The target is a disease resistance protein from Vitis rotundifolia.

Target sequence: MNVEDKGKRGFISSSMVVSKFDNLHEVHIMSCSKLLKLTWLIYAPSLQLLAVSTCESMEEVIGDHDGAGRASVLEESSVLFSRLTTLQLEGLPKLKSICNWVLPFPSLTMMYVHSCESLTKLPFDSNTAKNSSKKIQAEQSWWEGLQWEDVTTKQSFSPFFMPSEYMDLYQVLGYGC

Starting binder sequence: MKAKDFLDALFGAEEITPEVFRELAEEYGVTAEEIQEYVKENEPEFLKKAKTLYAFPLGDLIVYLFKDEN

The predicted pose of the binder on its target:
């Protein structure tokens, strides 16, 4: 996977990302149809809100790299999303993975998932369910189609589910912006 | 300068959406390149202060914008 460059794939380079995002709390990615992934978020340890909407080509939130790149991503994984409270994913038909390994998400309280037909697996285990109270708003059919690590994980997450057949990202987040 | 005035208008809007972004860019006569140049020229200050990042399309480009909470 290539680092994003100026133009069609964006402005942010990996060298700038490593040095720059300690104070970033909110990220809103909207209608970026050519964007494939947001792996640079590993360099935003203070992130509290991630909202991604209408990104028709996005396949992963956090990509996976073989070799040195994967080693760097794994080294940073202990702080990845450690302060994230709100995750909103809407209109991502090709999104298959938030990340390819289980993460603790210790601060996650609100998750909204709508129109993400290809997302069939979440980076959760039963410990993820226990570390914070969560609410997961999503379509019933999507929820029913999820593949869980095991029955225990599924049972642990079932109380958090709040069925909703429609969520307009701008209606949920726009009242104060 | 046009890019600064555009950003002040965008971040003062009631809602910050791709449509509002595109409409204001048109109103202020700024291109994605002009906006990116302004952001790049001020990037060190934006990154130290900014808490919010937006990514919006404009033409063939993805424009990354940093909002200061002050």
């Amino acid at each position: 996977m290539n680092v994003e460059d100026k133009g069609k794939r964006g402005f942010i380079s990996s060298s700038m990302v490593v040095s720059k995002f300690d104070n970033l709390h909110e990220v809103h990615i909207m209608s970026c149809s050519k964007l494939l992934k947001l792996t640079w978020l590993i360099y935003a340890p203070s992130l509290q809100l991630l909202a991604v909407s209408t990104c028709e080509s996005m396949e992963e939130v956090i990509g996976d790299h073989d070799g040195a790149g994967r080693a760097s991503v794994l080294e940073e994984s202990s702080v990845l999303f450690s302060r994230l409270t709100t995750l909103q994913l809407e209109g991502l038909p090709k999104l298959k993975s938030i990340c390819n390994w289980v993460l603790p998400f210790p601060s996650l309280t609100m998750m909204y998932v709508h129109s993400c037909e290809s997302l069939t697996k979440l980076p959760f285990d039963s410990n993820t369910a226990k570390n914070s109270s969560k609410k997961i708003q999503a379509e019933q059919s999507w929820w029913e189609g999820l593949q869980w690590e095991d029955v225990t994980t599924k049972q642990s997450f079932s109380p958090f589910f709040m069925p909703s057949e429609y969520m307009d990202l701008y209606q949920v987040l726009g009242y104060g912006c | 300068m046009k890019a600064k005035d555009f950003l002040d208008a965008l971040f003062g809007a009631e809602e910050i959406t791709p449509e509002v972004f595109r409409e204001l860019a048109e109103e202020y006569g700024v291109t994605a390149e002009e906006i990116q140049e302004y952001v790049k020229e001020n990037e060190p200050e934006f990154l130290k202060k900014a808490k919010t990042l937006y990514a919006f399309p404009l033409g063939d480009l993805i424009v990354y914008l940093f909002k200061d909470e002050n």

All structures and binding effects described here come from computation, not measurement.

## Variant 1

I16L, Y54T, A55L and P57Y are made together. Binder loop residue Ile16 grazes target Met30. In the first strand, Tyr54 lies against target His28 and Met30, Ala55 pairs with their backbone and touches target Ile29, and Pro57 meets target Ser31.

The predicted effect on binding is strongly negative. No reliable pose emerges, possibly because the strand edits disturb the pairing.

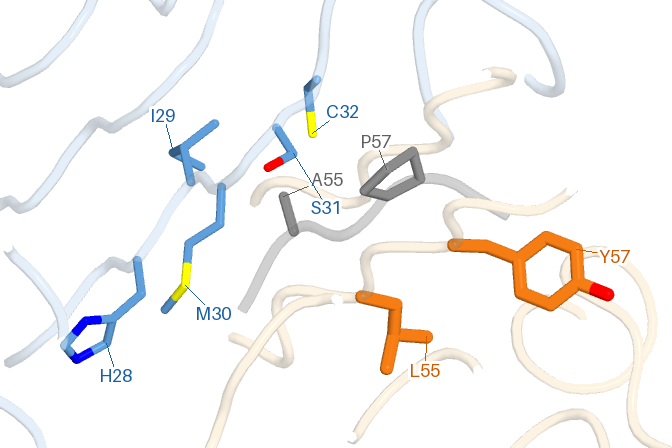
A55L and P57Y are overlaid on the earlier pose near target His28 to Cys32, with old side chains gray, new ones orange and target residues blue. Here and below, any dashes link polar atoms that lie close in one sampled model; the discussion ignores those that don't recur across predictions.

## Variant 2

L47I alters a residue in the binder's third helix that rests on target Phe21.

Its modelled effect on binding is favorable, and it enters the running best. Ile47 keeps the same partner, so the contacts do not explain the gain, though its branching may fit the ring better.

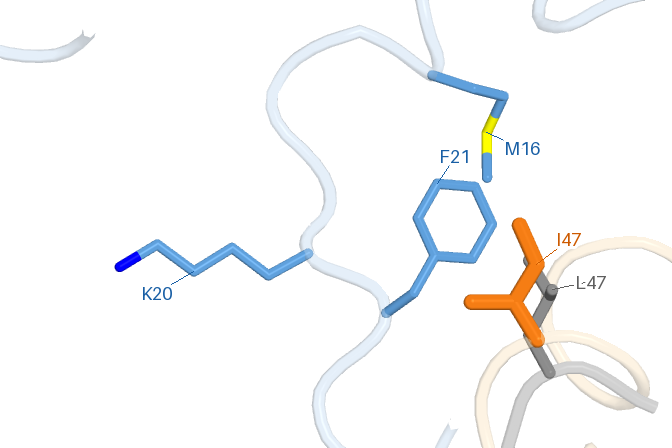
L47I is shown with target Met16, Lys20 and Phe21.

## Variant 3

The edits are I16M, L53G and Y64M. Ile16 brushes target Met30, and second-strand Tyr64 touches target Phe11. First-strand Leu53 contacts target Leu24, Val27 and Trp40 while pairing with the backbone of target Glu26 and His28.

Once these are in the sequence, predicted affinity is much lower. Met16 still brushes target Met30, and Met64 reaches target Trp40. Gly53 keeps the backbone bonds but loses the hydrophobic packing, a likely cost.

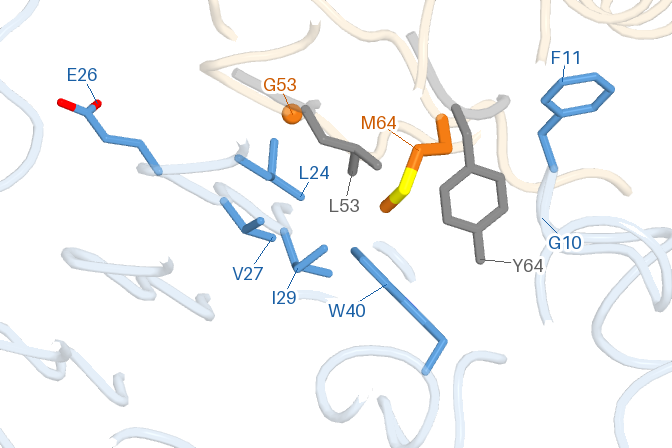
L53G and Y64M are shown with target Phe11, Leu24, Val27 and Trp40.

## Variant 4

I16L is tested alone, at the loop position skimming target Met30.

The computed effect on binding is negative. The pose shifts, but Leu16 makes the same marginal contact, leaving the loss unexplained.

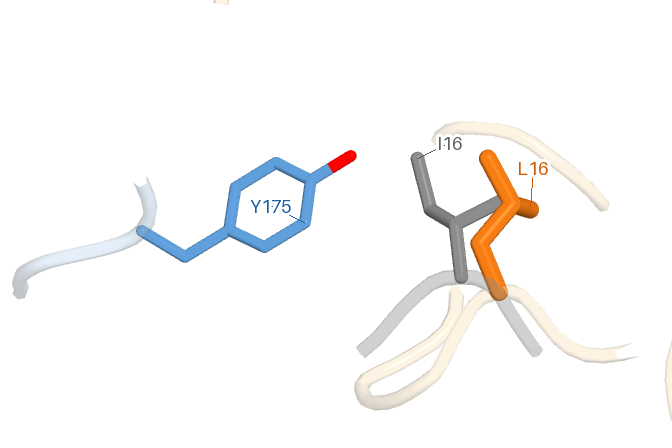
I16L is shown with target Tyr175.

## Variant 5

Y64W enlarges the second-strand aromatic residue that lies against target Phe11.

The predicted effect on binding is favorable, and the edit is kept. In a shifted pose, Trp64 contacts target Ile29, Leu35 and Trp40, and binder Glu43 gains a hydrogen bond to target Ser15. The broad indole ring probably covers this hydrophobic patch better than tyrosine can.

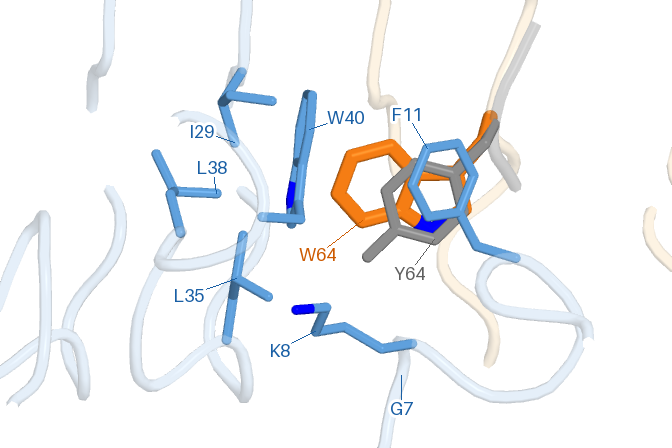
Y64W is shown with target Phe11, Ile29, Leu35 and Trp40.

## Variant 6

This variant combines E19I, K51L and A55S. Helical Glu19 has no lasting target contact. Lys51, just before the first strand, rests on target His25 and pairs with the backbone there and at target Glu26. Ala55 pairs with the target strand beside its Ile29.

With these edits, expected affinity is far lower. No dependable pose is found. A polar serine may suit target Ile29 poorly, but no edit is isolated.

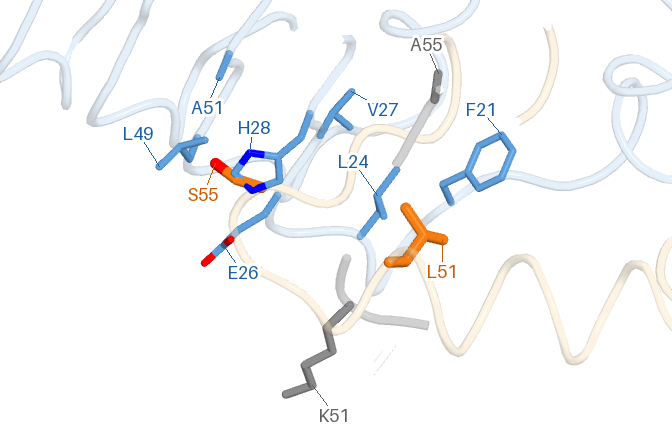
K51L and A55S are overlaid on the earlier pose near target Leu24, Glu26, Val27 and His28.

## Variant 7

E15N, K51R and P57E change binder residues that respectively graze target Tyr175 and Gly176, pair with target His25 and Glu26, and touch target Ser31.

Their modelled effect on binding is strongly negative. The complex has no credible pose, so the cause is unclear. Arginine preserves the charge at 51, while glutamate at 57 removes proline's backbone constraint.

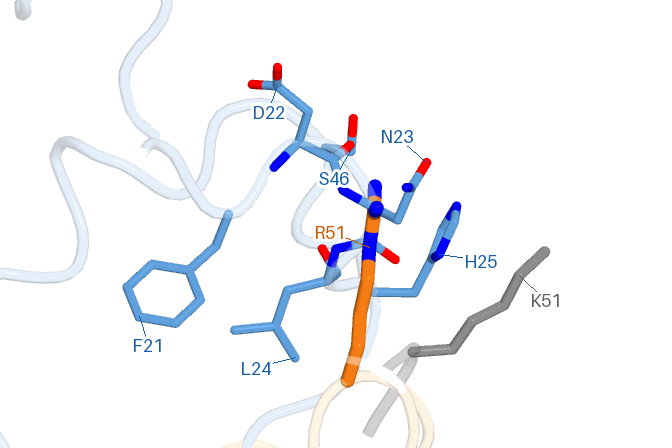
K51R is overlaid on the earlier pose near target Phe21 to His25.

## Variant 8

The edits are E15L, I47D, K51N and L53Y. Glu15 skims target Tyr175 and Gly176, Ile47 rests on target Phe21, Lys51 lies along target His25, and Leu53 contacts target Leu24, Val27 and Trp40.

The computed effect on binding is highly detrimental. No reliable pose results. A charged aspartate beside target Phe21 and a bulky tyrosine at 53 are both plausible causes.

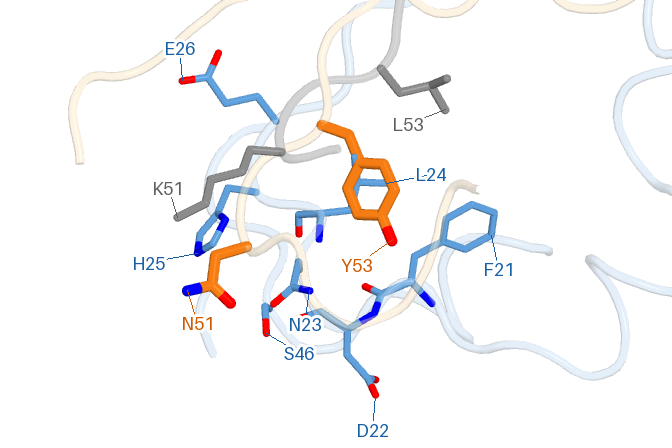
L53Y and K51N are overlaid on the earlier pose near target Phe21 to Glu26.

## Variant 9

I62R replaces a second-strand residue that touches target Cys32.

Once it is in the sequence, predicted affinity is much lower. Arg62 reaches target Cys32 and Leu35, but Trp64 loses target Leu35, and binder Glu43 trades its bond to target Ser15 for contact with target Phe11. The long cation may crowd the tryptophan and be repelled by target Lys34.

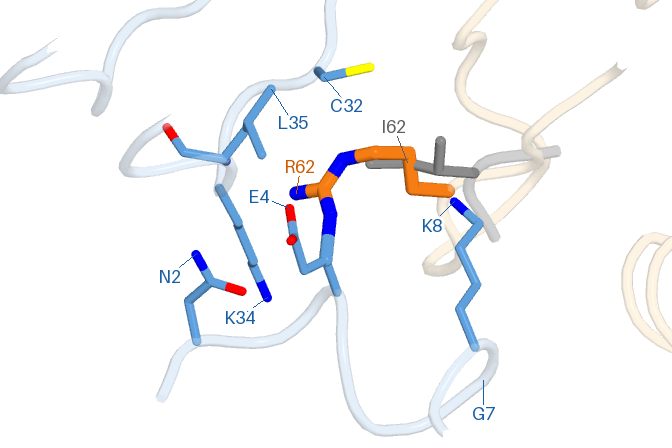
I62R is shown with target Lys8, Cys32, Lys34 and Leu35.

## Variant 10

E43D shortens the third-helix residue that hydrogen bonds to target Ser15.

The expected effect on binding is negative. The pose moves and binder Tyr54 gains contact with target Met30, but Asp43 has no steady partner. It may be too short to reach the serine.

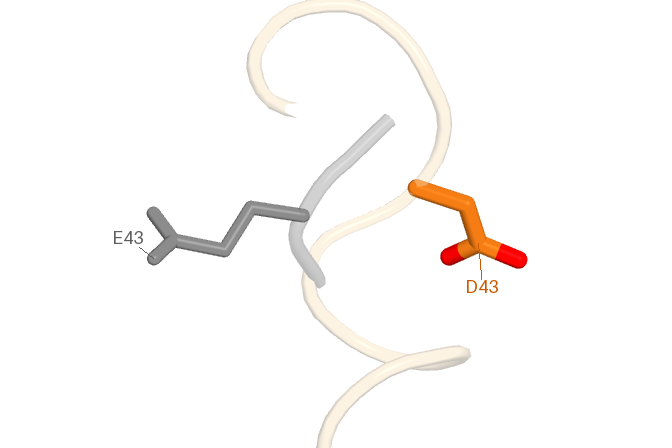
E43D is shown with the old binder overlaid on the new pose and no target residue near enough to draw.

## Variant 11

A50S, D60G and I62T are combined. Loop residue Ala50 grazes target Asn23 and Leu24, loop residue Asp60 has no persistent partner, and Ile62 touches target Cys32.

The predicted effect on binding is favorable, and all three are carried forward. Ser50 and Thr62 retain those contacts, while the Gly60 backbone hydrogen bonds to target Lys34. Glycine's flexibility may permit this, although credit cannot be assigned. The pose shifts and binder Glu43 loses target Ser15, so that bond appears dispensable.

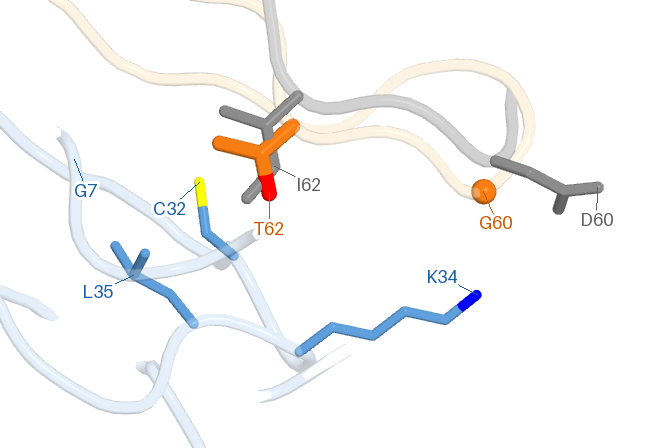
I62T and D60G are shown with target Cys32, Lys34 and Leu35.

## Variant 12

Y28F and K40E lie in binder helices, and L61E in the second strand. None of the old residues steadily contacts the target.

With these edits, modelled affinity is about unchanged, and the running best stands. Glu61 forms a salt bridge with target Lys34, Glu40 brushes target Ser13, and Phe28 makes no contact. Binder Thr17 and Pro18 also reach target Tyr175, and Glu43 reaches target Met16. These additions may be too peripheral to help, or offset by other costs.

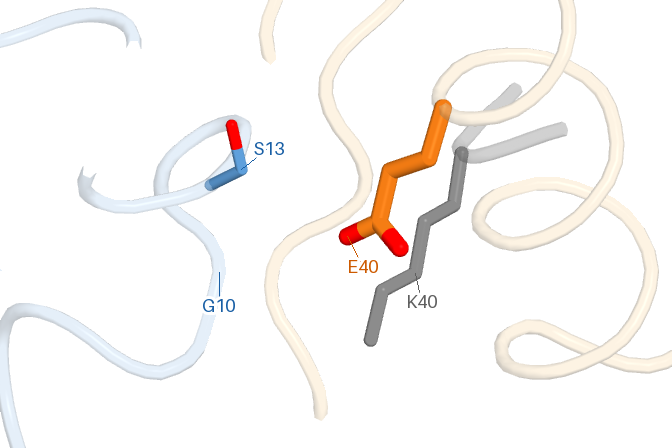
K40E is shown with target Gly10 and Ser13.

## Variant 13

The edits are E43D, L53V and A55V. Glu43 now lacks a steady partner, while the paired strand residues Leu53 and Ala55 touch target Leu24 and Trp40, and target Ile29, respectively.

The computed effect on binding is strongly negative. Asp43 stays unengaged and the pairing survives, but Val53 exchanges target Trp40 for Val27. As the pose shifts, Thr62 loses target Cys32, and Trp64 loses target Ile29 and Leu35. Less reach at 53 and more bulk at 55 may unseat the second strand.

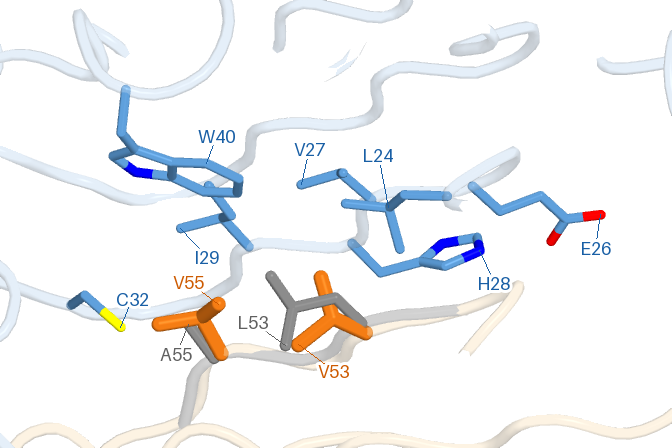
L53V and A55V are shown with target Leu24, Val27, Ile29 and Trp40.

## Variant 14

V20T alters a second-helix residue with no lasting target contact.

The predicted effect on binding is neutral, and the edit is not kept. Thr20 is similar in shape and equally unengaged, which probably explains the tolerance.

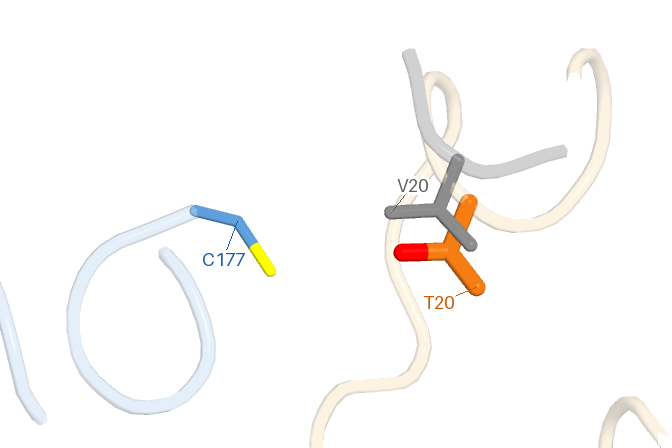
V20T is shown with target Cys177.

## Variant 15

This variant carries S50Q, L53A and A55L. Ser50 skims target Asn23 and Leu24, Leu53 rests on target Leu24 and Trp40, and Ala55 meets target Ile29.

Once these are in the sequence, expected affinity is far lower. Gln50 and Leu55 keep those partners, but Ala53 retains only backbone bonds. The pose moves, and Trp64 again loses target Ile29 and Leu35, suggesting that extra bulk at 55 displaces it.

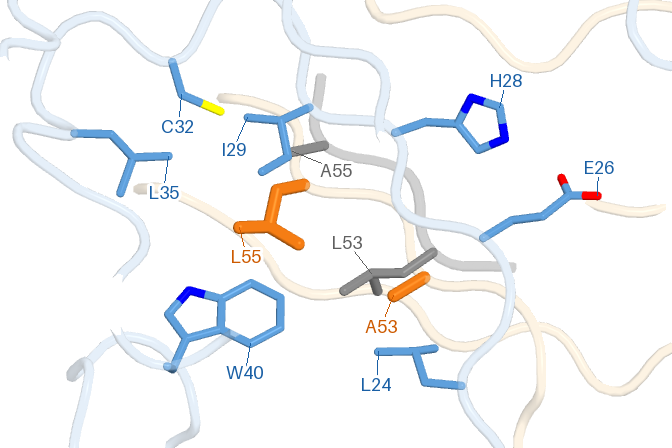
A55L and L53A are shown with target Leu24, Ile29, Leu35 and Trp40.

## Variant 16

P44A replaces a third-helix proline that has no steady target partner.

The modelled effect on binding is neutral, and the running best is retained. Ala44 also stays clear of the target, likely leaving the interface undisturbed.

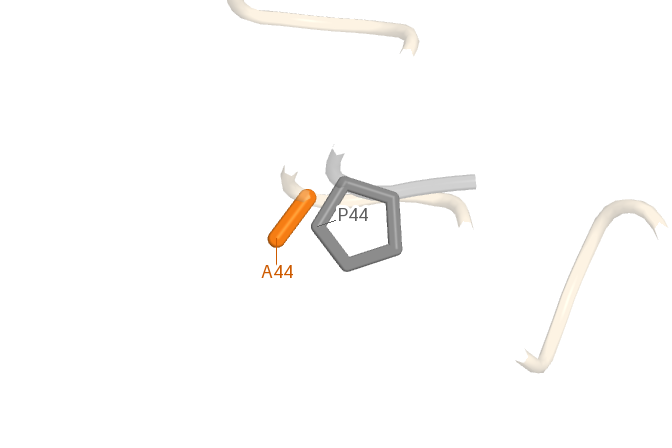
P44A is shown with no target residue near enough to draw.

## Variant 17

L10F and E26K fall in the binder's first and second helices, and L61E and L65I in its second strand. None of the old residues holds a target contact.

The computed effect on binding is favorable, and all four are kept. Only Glu61 engages the target, through a salt bridge to its Lys34. That bridge brings no net gain in variant 12, so the other edits may contribute, perhaps through the binder's fold or charge.

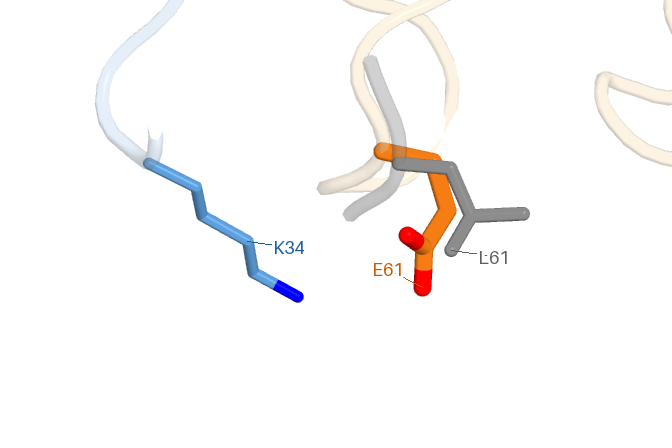
L61E is shown with target Lys34.

## Final design and target preferences

Variant 17 is the overall best, with a confidently modelled interface and far better predicted binding than the start. It carries L10F, E26K, L47I, A50S, D60G, L61E, I62T, Y64W and L65I.

Final binder sequence: MKAKDFLDAFFGAEEITPEVFRELAKEYGVTAEEIQEYVKENEPEFIKKSKTLYAFPLGGETVWIFKDEN

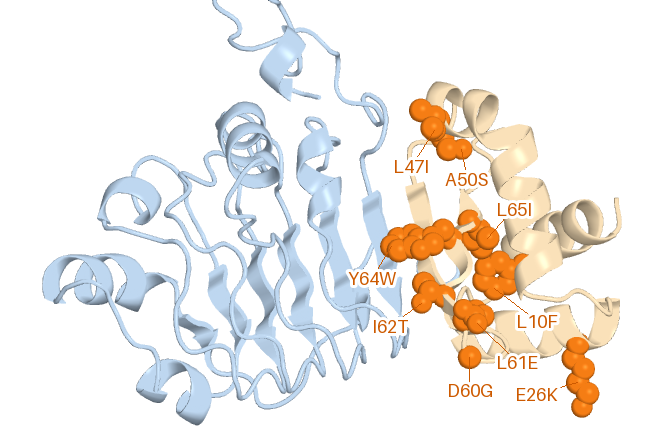
The final complex shows the target in pale blue, the binder in pale orange and side chains changed from the start as orange spheres.

The predictions favor a binder that pairs residues 51 to 55 with the target backbone from His25 to Met30 and supports that pairing with fitted hydrophobic side chains. These are leucine at 53 against target Leu24 and Trp40, small alanine at 55 beside target Ile29, and tryptophan at 64 over target Ile29, Leu35 and Trp40. At one end, isoleucine at 47 is preferred to leucine and joins Phe66 on target Phe21. At the other, compact Thr62 meets target Cys32 and Leu35, while Gly60 and acidic Glu61 engage target Lys34, though their separate benefits are unproven.

The predictions disfavor arginine at 62, leucine at 16 and, while Glu43 reaches target Ser15, aspartate at 43. Every variant replacing Lys51, Leu53, Ala55 or Pro57 fares much worse, always alongside other edits, so these are best preserved. Backbone pairing alone appears insufficient, since it persists in poorly ranked variants that lose the surrounding hydrophobic packing.